Side-chain substitutions in a minibinder for a bacterial 3D domain protein

The surface covered by this binder combines β-strands with neighbouring loops and mixes hydrophobic side chains with lysines. It belongs to the target, a 3D domain-containing protein from the Bacteria candidate phyla. All structures and outcomes described here are computed predictions, untested by experiment.

Target sequence: MVAVSNPAEPVSFKKLKVIITGYSSTSWQTDNTPFITASGKYVEDGFVANNMLPFGTRVRIPELYGDKIFVVEDRMNSKKGYYHIDVWFEDYHQAKDFGAKITYIEVLEG

Starting sequence of the 82-residue binder: QFESDLSREDRVELARSAVEFFREAEREGYSIERLRERFSERQVEKFRRRLRGDEPVEDLSNEELIEFLEMVNEGMYEIFNQ

Predicted starting complex, target first:
């Protein structure tokens, strides 16, 4: 049996520039379930919202987060462009202070 | 539909990246033929010319960039949901 070394890392499938913003679940909205994502999961660090990619798609944001792997588990307002990624932050002020950035993402195949 | 806060330079930057995305996807055998189900033949022909570089995205108006990026979104959706 060969323990053939493989790179062990997911192979980058596609690269594209997107708009990155931040959001949190601590809105003063009267809406009811800020912690449950559109995919039906309890939100956590590493989740992103996006309207284009299937739920479960893994992405990296290399210039901002290096090798960290994010997973698409949420959707955004339908009026947002499909190339918009919203990164979840536990802390409202971190999300607010994140701003808007254009950077590459890597869509991964696993 | 398109983000109102984006500069023209930002839209061009997104559009250039999209061109590279579709060129790579085509080289890997992915298809965007289903765009013809949602867009007219003329729209699809313009889109393909822009992907080839026959109409540089840097020269497009803001309205043309918005239109292009809308087709990009539909095309990427097809590729990622095949």
């Amino acid at each position: 049996m060969v323990a053939v070394s493989n790179p062990a890392e997911p192979v980058s499938f596609k690269k594209l520039k997107v708009i990155i913003t931040g959001y949190s679940s601590t809105s003063w909205q009267t809406d009811n379930t800020p912690f449950i994502t559109a995919s039906g999961k309890y939100v956590e660090d590493g989740f992103v919202a996006n309207n284009m990619l299937p739920f479960g798609t893994r992405v990296r944001i290399p210039e901002l987060y290096g090798d960290k792997i994010f997973v698409v588990e949420d959707r955004m307002n339908s009026k947002k462009g499909y190339y918009h990624i919203d990164v979840w932050f536990e802390d409202y002020h971190q999300a607010k202070d994140f701003g808007a950035k254009i950077t590459y993402i890597e869509v991964l195949e696993g | 539909q398109f983000e109102s806060d984006l500069s023209r330079e930002d839209r061009v930057e997104l559009a250039r990246s999209a061109v590279e995305f579709f060129r790579e996807a085509e080289r890997e055998g992915y298809s965007i033929e289903r765009l013809r189900e949602r867009f007219s033949e003329r729209q699809v022909e313009k889109f393909r010319r822009r992907l080839r570089g026959d109409e540089p995205v840097e020269d497009l108006s803001n309205e043309e960039l918005i239109e292009f990026l809308e087709m990009v979104n539909e095309g990427m959706y097809e590729i990622f949901n095949q």

The binder faces the target mainly with helices 1 and 4. Helix 1 lies along the target strand running from Lys14 to Ile19, while helix 4 reaches the loops bearing the target's Met52, Leu53, Tyr82 and Tyr83. Each mutant is made from, and compared with, the baseline, meaning the best design so far. Substitutions always refer to the binder.

The first mutant, F80M, replaces a helix 4 ring that packs against the target's Phe13, Lys14, Leu53 and Val107. It is a poorer predicted binder. Methionine keeps only Phe13 and picks up Met52, while the binder's Tyr30 and Asn73 lose contacts. A flexible chain probably fills this site less well than a broad ring.

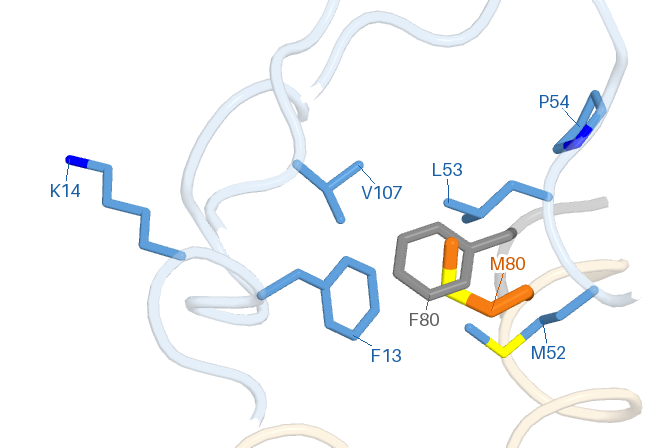
F80M near the target's Phe13, Lys14, Met52 and Leu53, with the old side chain gray, the new one orange and target residues blue. Here and below, any dashes link polar atoms that lie close in one sampled model; the text goes by what most predictions agree on, which may be fewer bonds.

In the binder's N-terminal loop, E3F removes a salt bridge to the target's Lys80. The predicted effect is strongly negative, and no reliable pose emerges. Phenylalanine cannot pair with a charge, which may explain the loss.

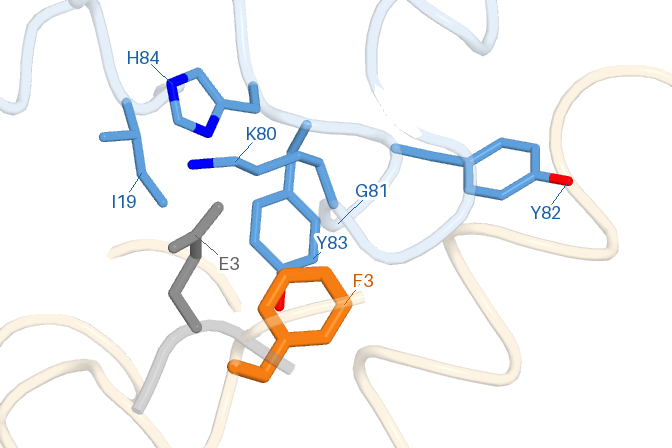
E3F overlaid on the earlier design's pose, near the target's Lys80, Tyr82 and His84.

F21L alters a helix 1 residue that rests against the target's Lys14. The modelled interaction gets weaker. Leucine only grazes Lys14 and Leu16, suggesting that it offers less surface than the ring to the hydrocarbon part of the lysine.

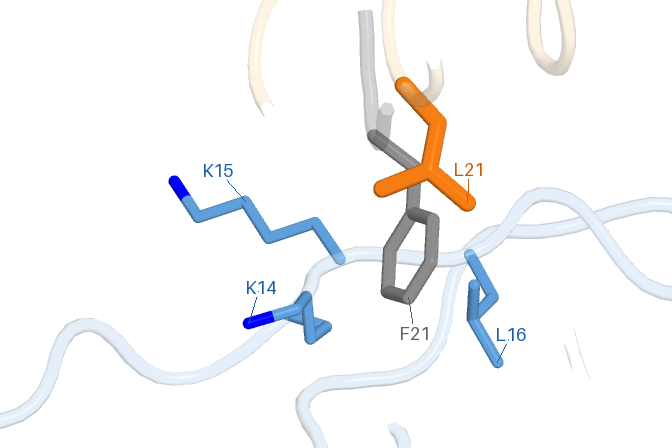
F21L beside the target's Lys14, Lys15 and Leu16.

F21K exchanges the same Lys14-contacting ring for a charged chain. This mutant underperforms badly in silico and cannot be placed with confidence. Repulsion from the lysine-rich target strand plausibly compounds the loss of packing.

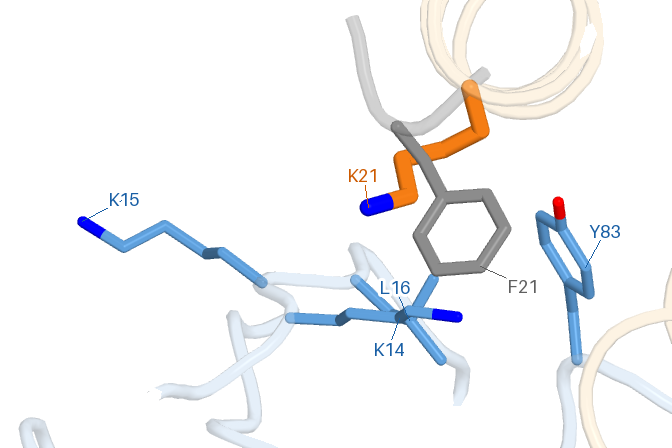
F21K with the target's Lys14, Lys15, Leu16 and Tyr83.

F80L puts leucine in place of the ring lying among the target's Phe13, Lys14, Leu53 and Val107. It is expected to reduce affinity sharply, and the binding arrangement becomes uncertain. Hydrophobicity alone seems insufficient here.

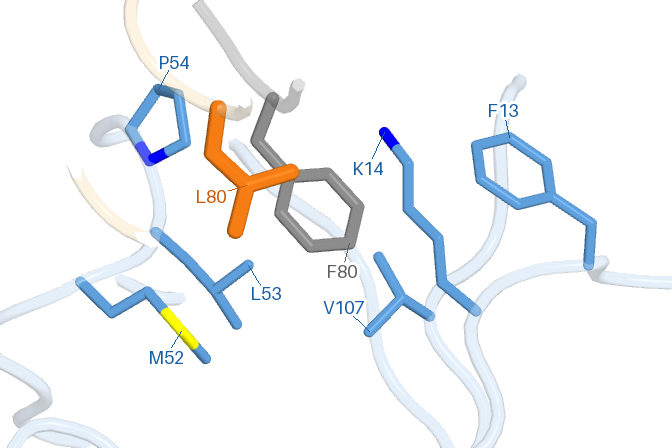
F80L among the target's Phe13, Lys14, Leu53 and Val107.

L14A shortens a helix 1 side chain that touches the target's Lys17, Val18, Ile19 and Tyr83. The mutant is a much poorer predicted binder, with no dependable pose. A methyl group presumably leaves a gap where leucine linked the strand to the tyrosine loop.

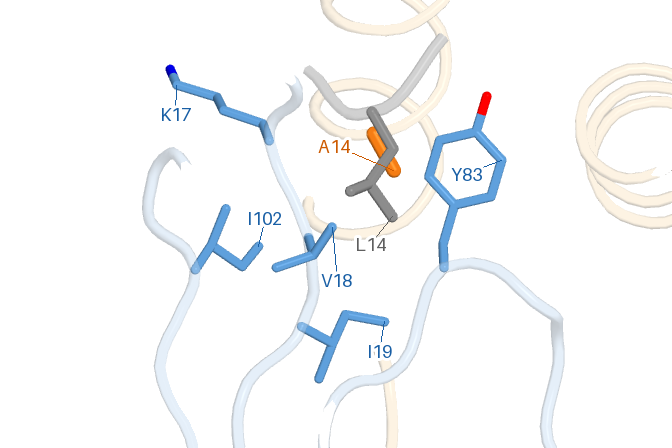
L14A facing the target's Lys17, Val18, Ile19 and Tyr83.

Further along helix 1, E28H replaces the salt-bridge partner of the target's Lys14. Predicted binding is about the same, and the baseline stays. Histidine packs against the target's Val11, and the binder's Tyr77 gains contact with Met52. Either the new packing compensates or the salt bridge contributes little.

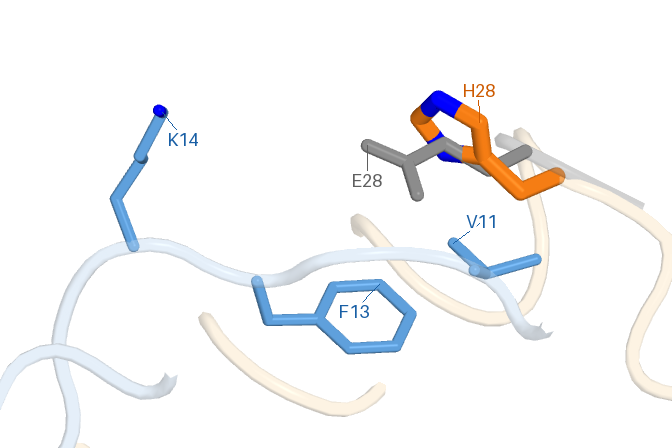
E28H near the target's Val11, Phe13 and Lys14.

N73G removes a helix 4 side chain that lies against the target's Tyr82 and Tyr83. The predicted effect is positive, and this mutant becomes the baseline. Glycine hardly touches the tyrosines, but the binder's Tyr77 now packs against Met52. Although glycine usually destabilizes helices, its small size may let this helix settle more snugly against the target.

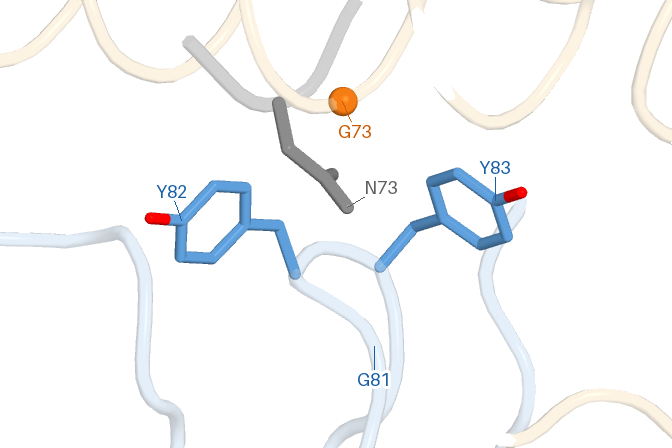
N73G beside the target's Gly81, Tyr82 and Tyr83.

In the new baseline, the binder's Phe80 contacts the target's Lys14, Met52, Leu53 and Val107. With F80I, the modelled interaction gets much weaker. Isoleucine gains Pro54 but loses Met52 and Val107, so its short, branched shape apparently cannot span the site.

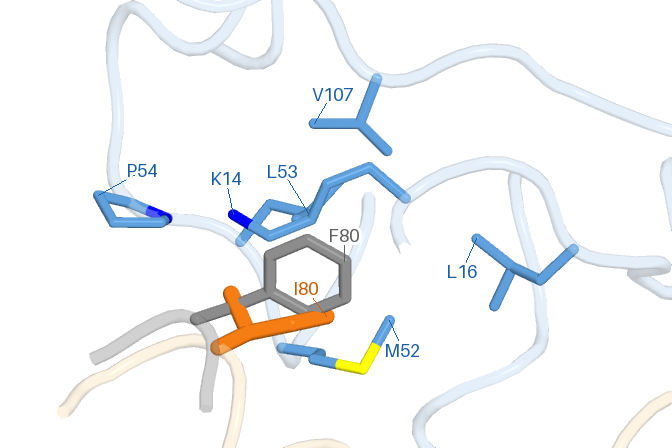
F80I among the target's Lys14, Met52, Leu53, Pro54 and Val107.

F80L is now tried on this background, replacing the ring with those same partners. It underperforms by a wide margin in silico. Leucine retains only Leu53 and Val107, and the binder's Val72 parts from Tyr83. Again, an aliphatic chain seems to cover too little of the surface.

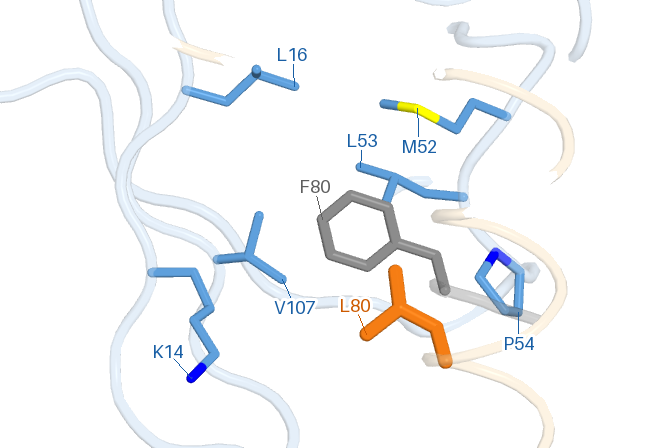
F80L on the Gly73 background, with the target's Lys14, Met52, Leu53 and Val107.

G73R introduces a long, charged side chain where glycine only brushes the target's Tyr82 and Tyr83. A large drop in affinity is predicted. Arginine packs against Tyr82, but the binder's Tyr77 loses that partner and its Asn81 loses a hydrogen bond to the Met52 backbone. The added bulk probably displaces helix 4.

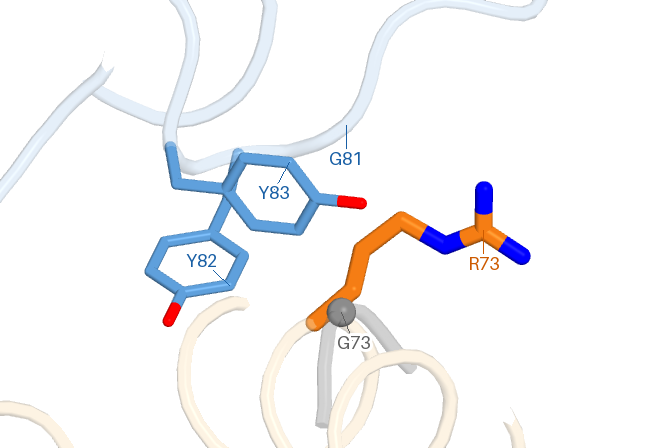
G73R next to the target's Gly81, Tyr82 and Tyr83.

F21Y adds a hydroxyl to the ring that lies on the target's Lys14. The result is a poorer predicted binder. Tyrosine still packs against Lys14, so the contacts do not explain the difference.

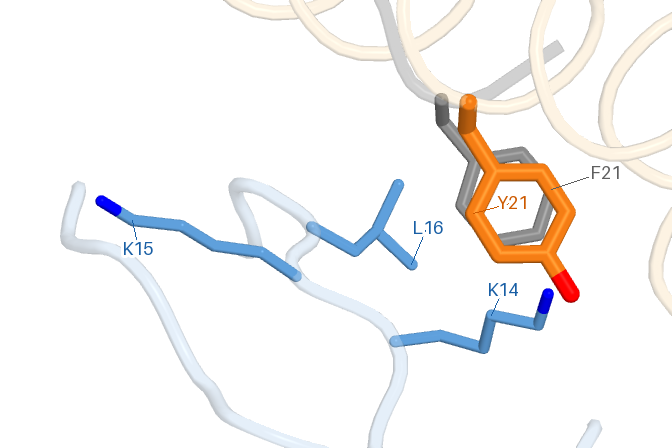
F21Y alongside the target's Lys14, Lys15 and Leu16.

G73P places proline at the point of light contact with the target's Tyr82 and Tyr83. The predicted effect is strongly negative. Proline touches Met52 and Tyr82, while the binder's Tyr77 loses both. Like arginine, it may crowd the site, and its missing amide hydrogen could also distort the helix.

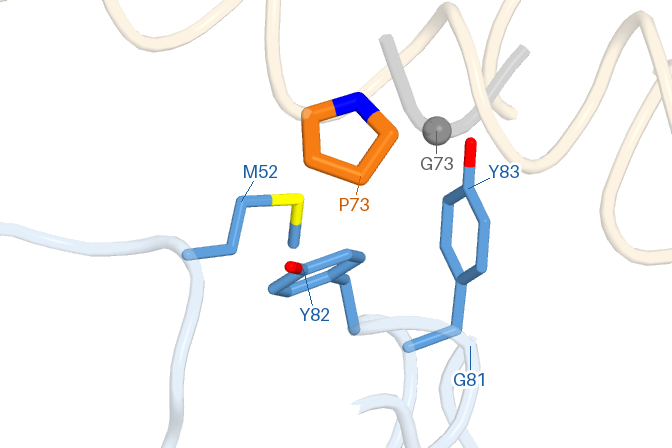
G73P near the target's Met52, Tyr82 and Tyr83.

F80D substitutes a carboxylate for the ring contacting the target's Lys14, Met52, Leu53 and Val107. It is expected to reduce affinity greatly, and no convincing pose is found. Despite the nearby lysine, a short, charged group probably suits this largely nonpolar patch poorly.

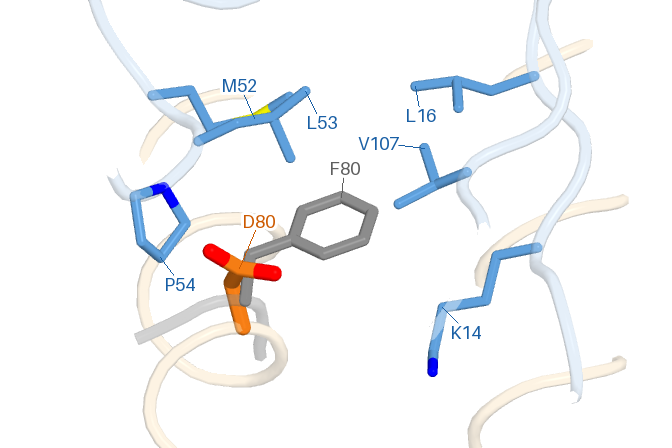
F80D overlaid on the earlier design's pose, near the target's Lys14, Met52, Leu53 and Val107.

F39L changes a binder loop residue that has no consistent contact with the target. The mutant outperforms the baseline in silico and replaces it. Leucine makes no consistent contact either. Elsewhere, the binder's Phe2 gains the target's His84, while its Leu14 loses Ile102 and its Val72 loses Tyr83. These shifts give no clear explanation, and the effect may be indirect.

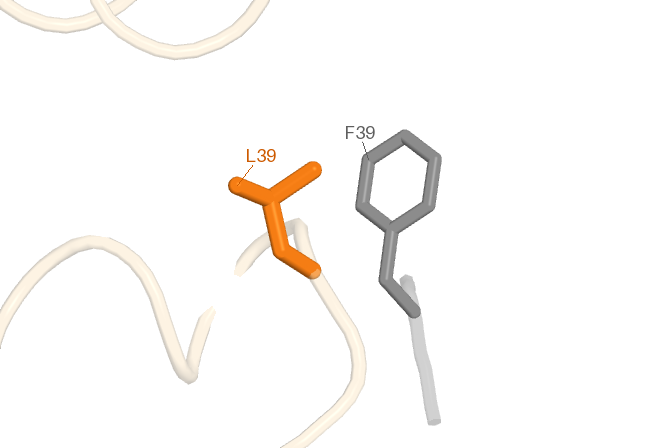
F39L, with no target residue close enough to be drawn.

In helix 1, S17L replaces a serine that packs against the target's Lys17 and hydrogen-bonds to its backbone. The modelled interaction gets far weaker. Leucine still touches Lys17 but cannot form the bond, and the binder's Leu14 loses Val18 and Ile19. A small hydroxyl-bearing residue likely holds the helix close to the strand, whereas leucine pushes it away.

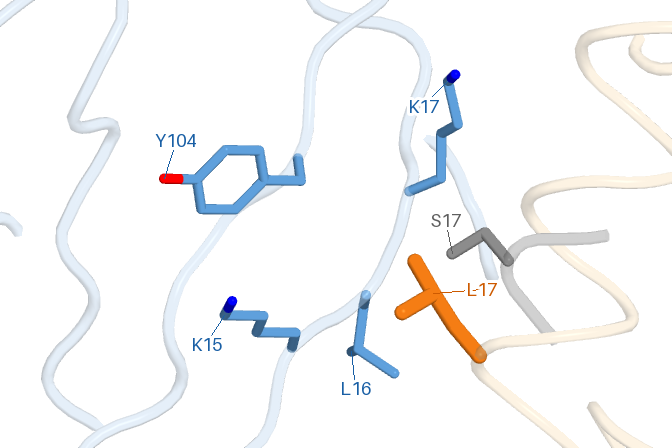
S17L against the target's Lys15, Leu16, Lys17 and Tyr104.

The next mutant combines F2Y, D10V and F47L. In the baseline, the binder's loop residue Phe2 touches the target's Ile19 and His84, Asp10 in helix 1 touches Ile102, and Phe47 in helix 3 has no stable target contact. The combination is expected to enhance affinity, and all three substitutions are carried forward. Tyr2 packs against the target's Lys79, Val10 meets both Ile19 and Ile102, and Leu47 remains outside the interface. The binder's Glu74 also gains a hydrogen bond to Tyr82. Valine is a plausible match for the isoleucines, but no single substitution can be credited.

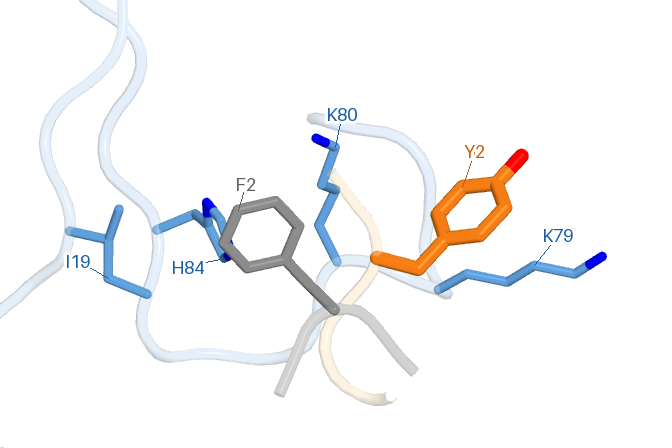
F2Y near the target's Ile19, Lys79, Lys80 and His84.

L6I, G73N and F80L are then made together. The binder's loop residue Leu6 packs against the target's Ile19, the Gly73 backbone now hydrogen-bonds to Tyr83, and Phe80 contacts Lys14, Met52, Leu53 and Val107. This mutant is a far poorer predicted binder and has no trustworthy pose. The result agrees with the earlier comparisons at positions 73 and 80, but the contribution of each substitution, L6I included, is unresolved.

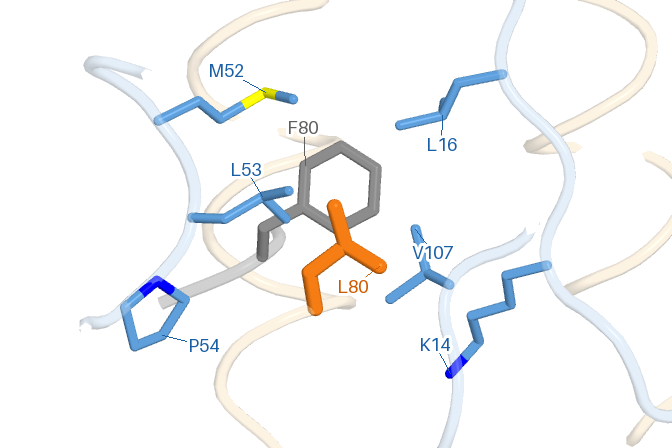
F80L in the combined mutant, with the target's Lys14, Met52, Leu53 and Val107.

F21V puts a small, branched side chain in place of the ring on the target's Lys14. The predicted effect is negative. Valine merely skims Lys15 and Leu16, and the binder's Val10 loses Ile19, although its Tyr2 gains Ile19 and His84. Valine is probably too short to cover Lys14.

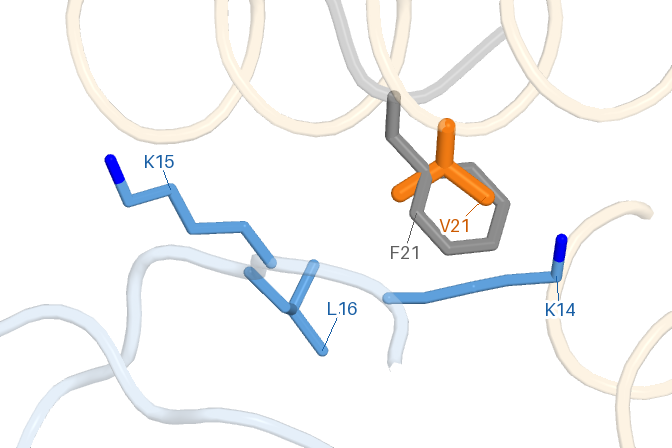
F21V beside the target's Lys14, Lys15 and Leu16.

The best design overall therefore carries F2Y, D10V, F39L, F47L and N73G. It is a far better predicted binder than the starting design, and its interface is modelled with confidence.

Final sequence: QYESDLSREVRVELARSAVEFFREAEREGYSIERLRERLSERQVEKLRRRLRGDEPVEDLSNEELIEFLEMVGEGMYEIFNQ

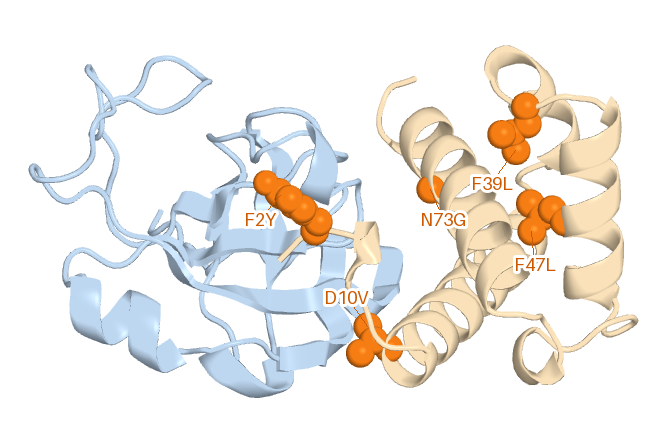
The final complex, with the target pale blue, the binder pale orange and side chains that differ from the start shown as orange spheres.

Against this target, the predictions favor a binder anchored by helices 1 and 4. On helix 1, they call for the hydrophobic bulk of Leu14 between the target's strand and Tyr83, the small hydroxyl of Ser17 at the backbone of the target's Lys17, and phenylalanine at position 21 against the target's Lys14. On helix 4, they favor glycine at position 73 beside the target's tyrosines, with Tyr77 packed against Met52 and Tyr82, and phenylalanine at position 80 across Lys14, Met52, Leu53 and Val107. Leu39 helps away from the interface, while Tyr2, Val10 and Leu47 are supported only as a group.

The predictions disfavor aliphatic or charged replacements for Phe21 and Phe80, tyrosine at position 21, alanine at 14, leucine at 17, and bulk or proline at 73. They also favor glutamate over phenylalanine at position 3, whereas position 28 tolerates giving up its salt bridge for histidine.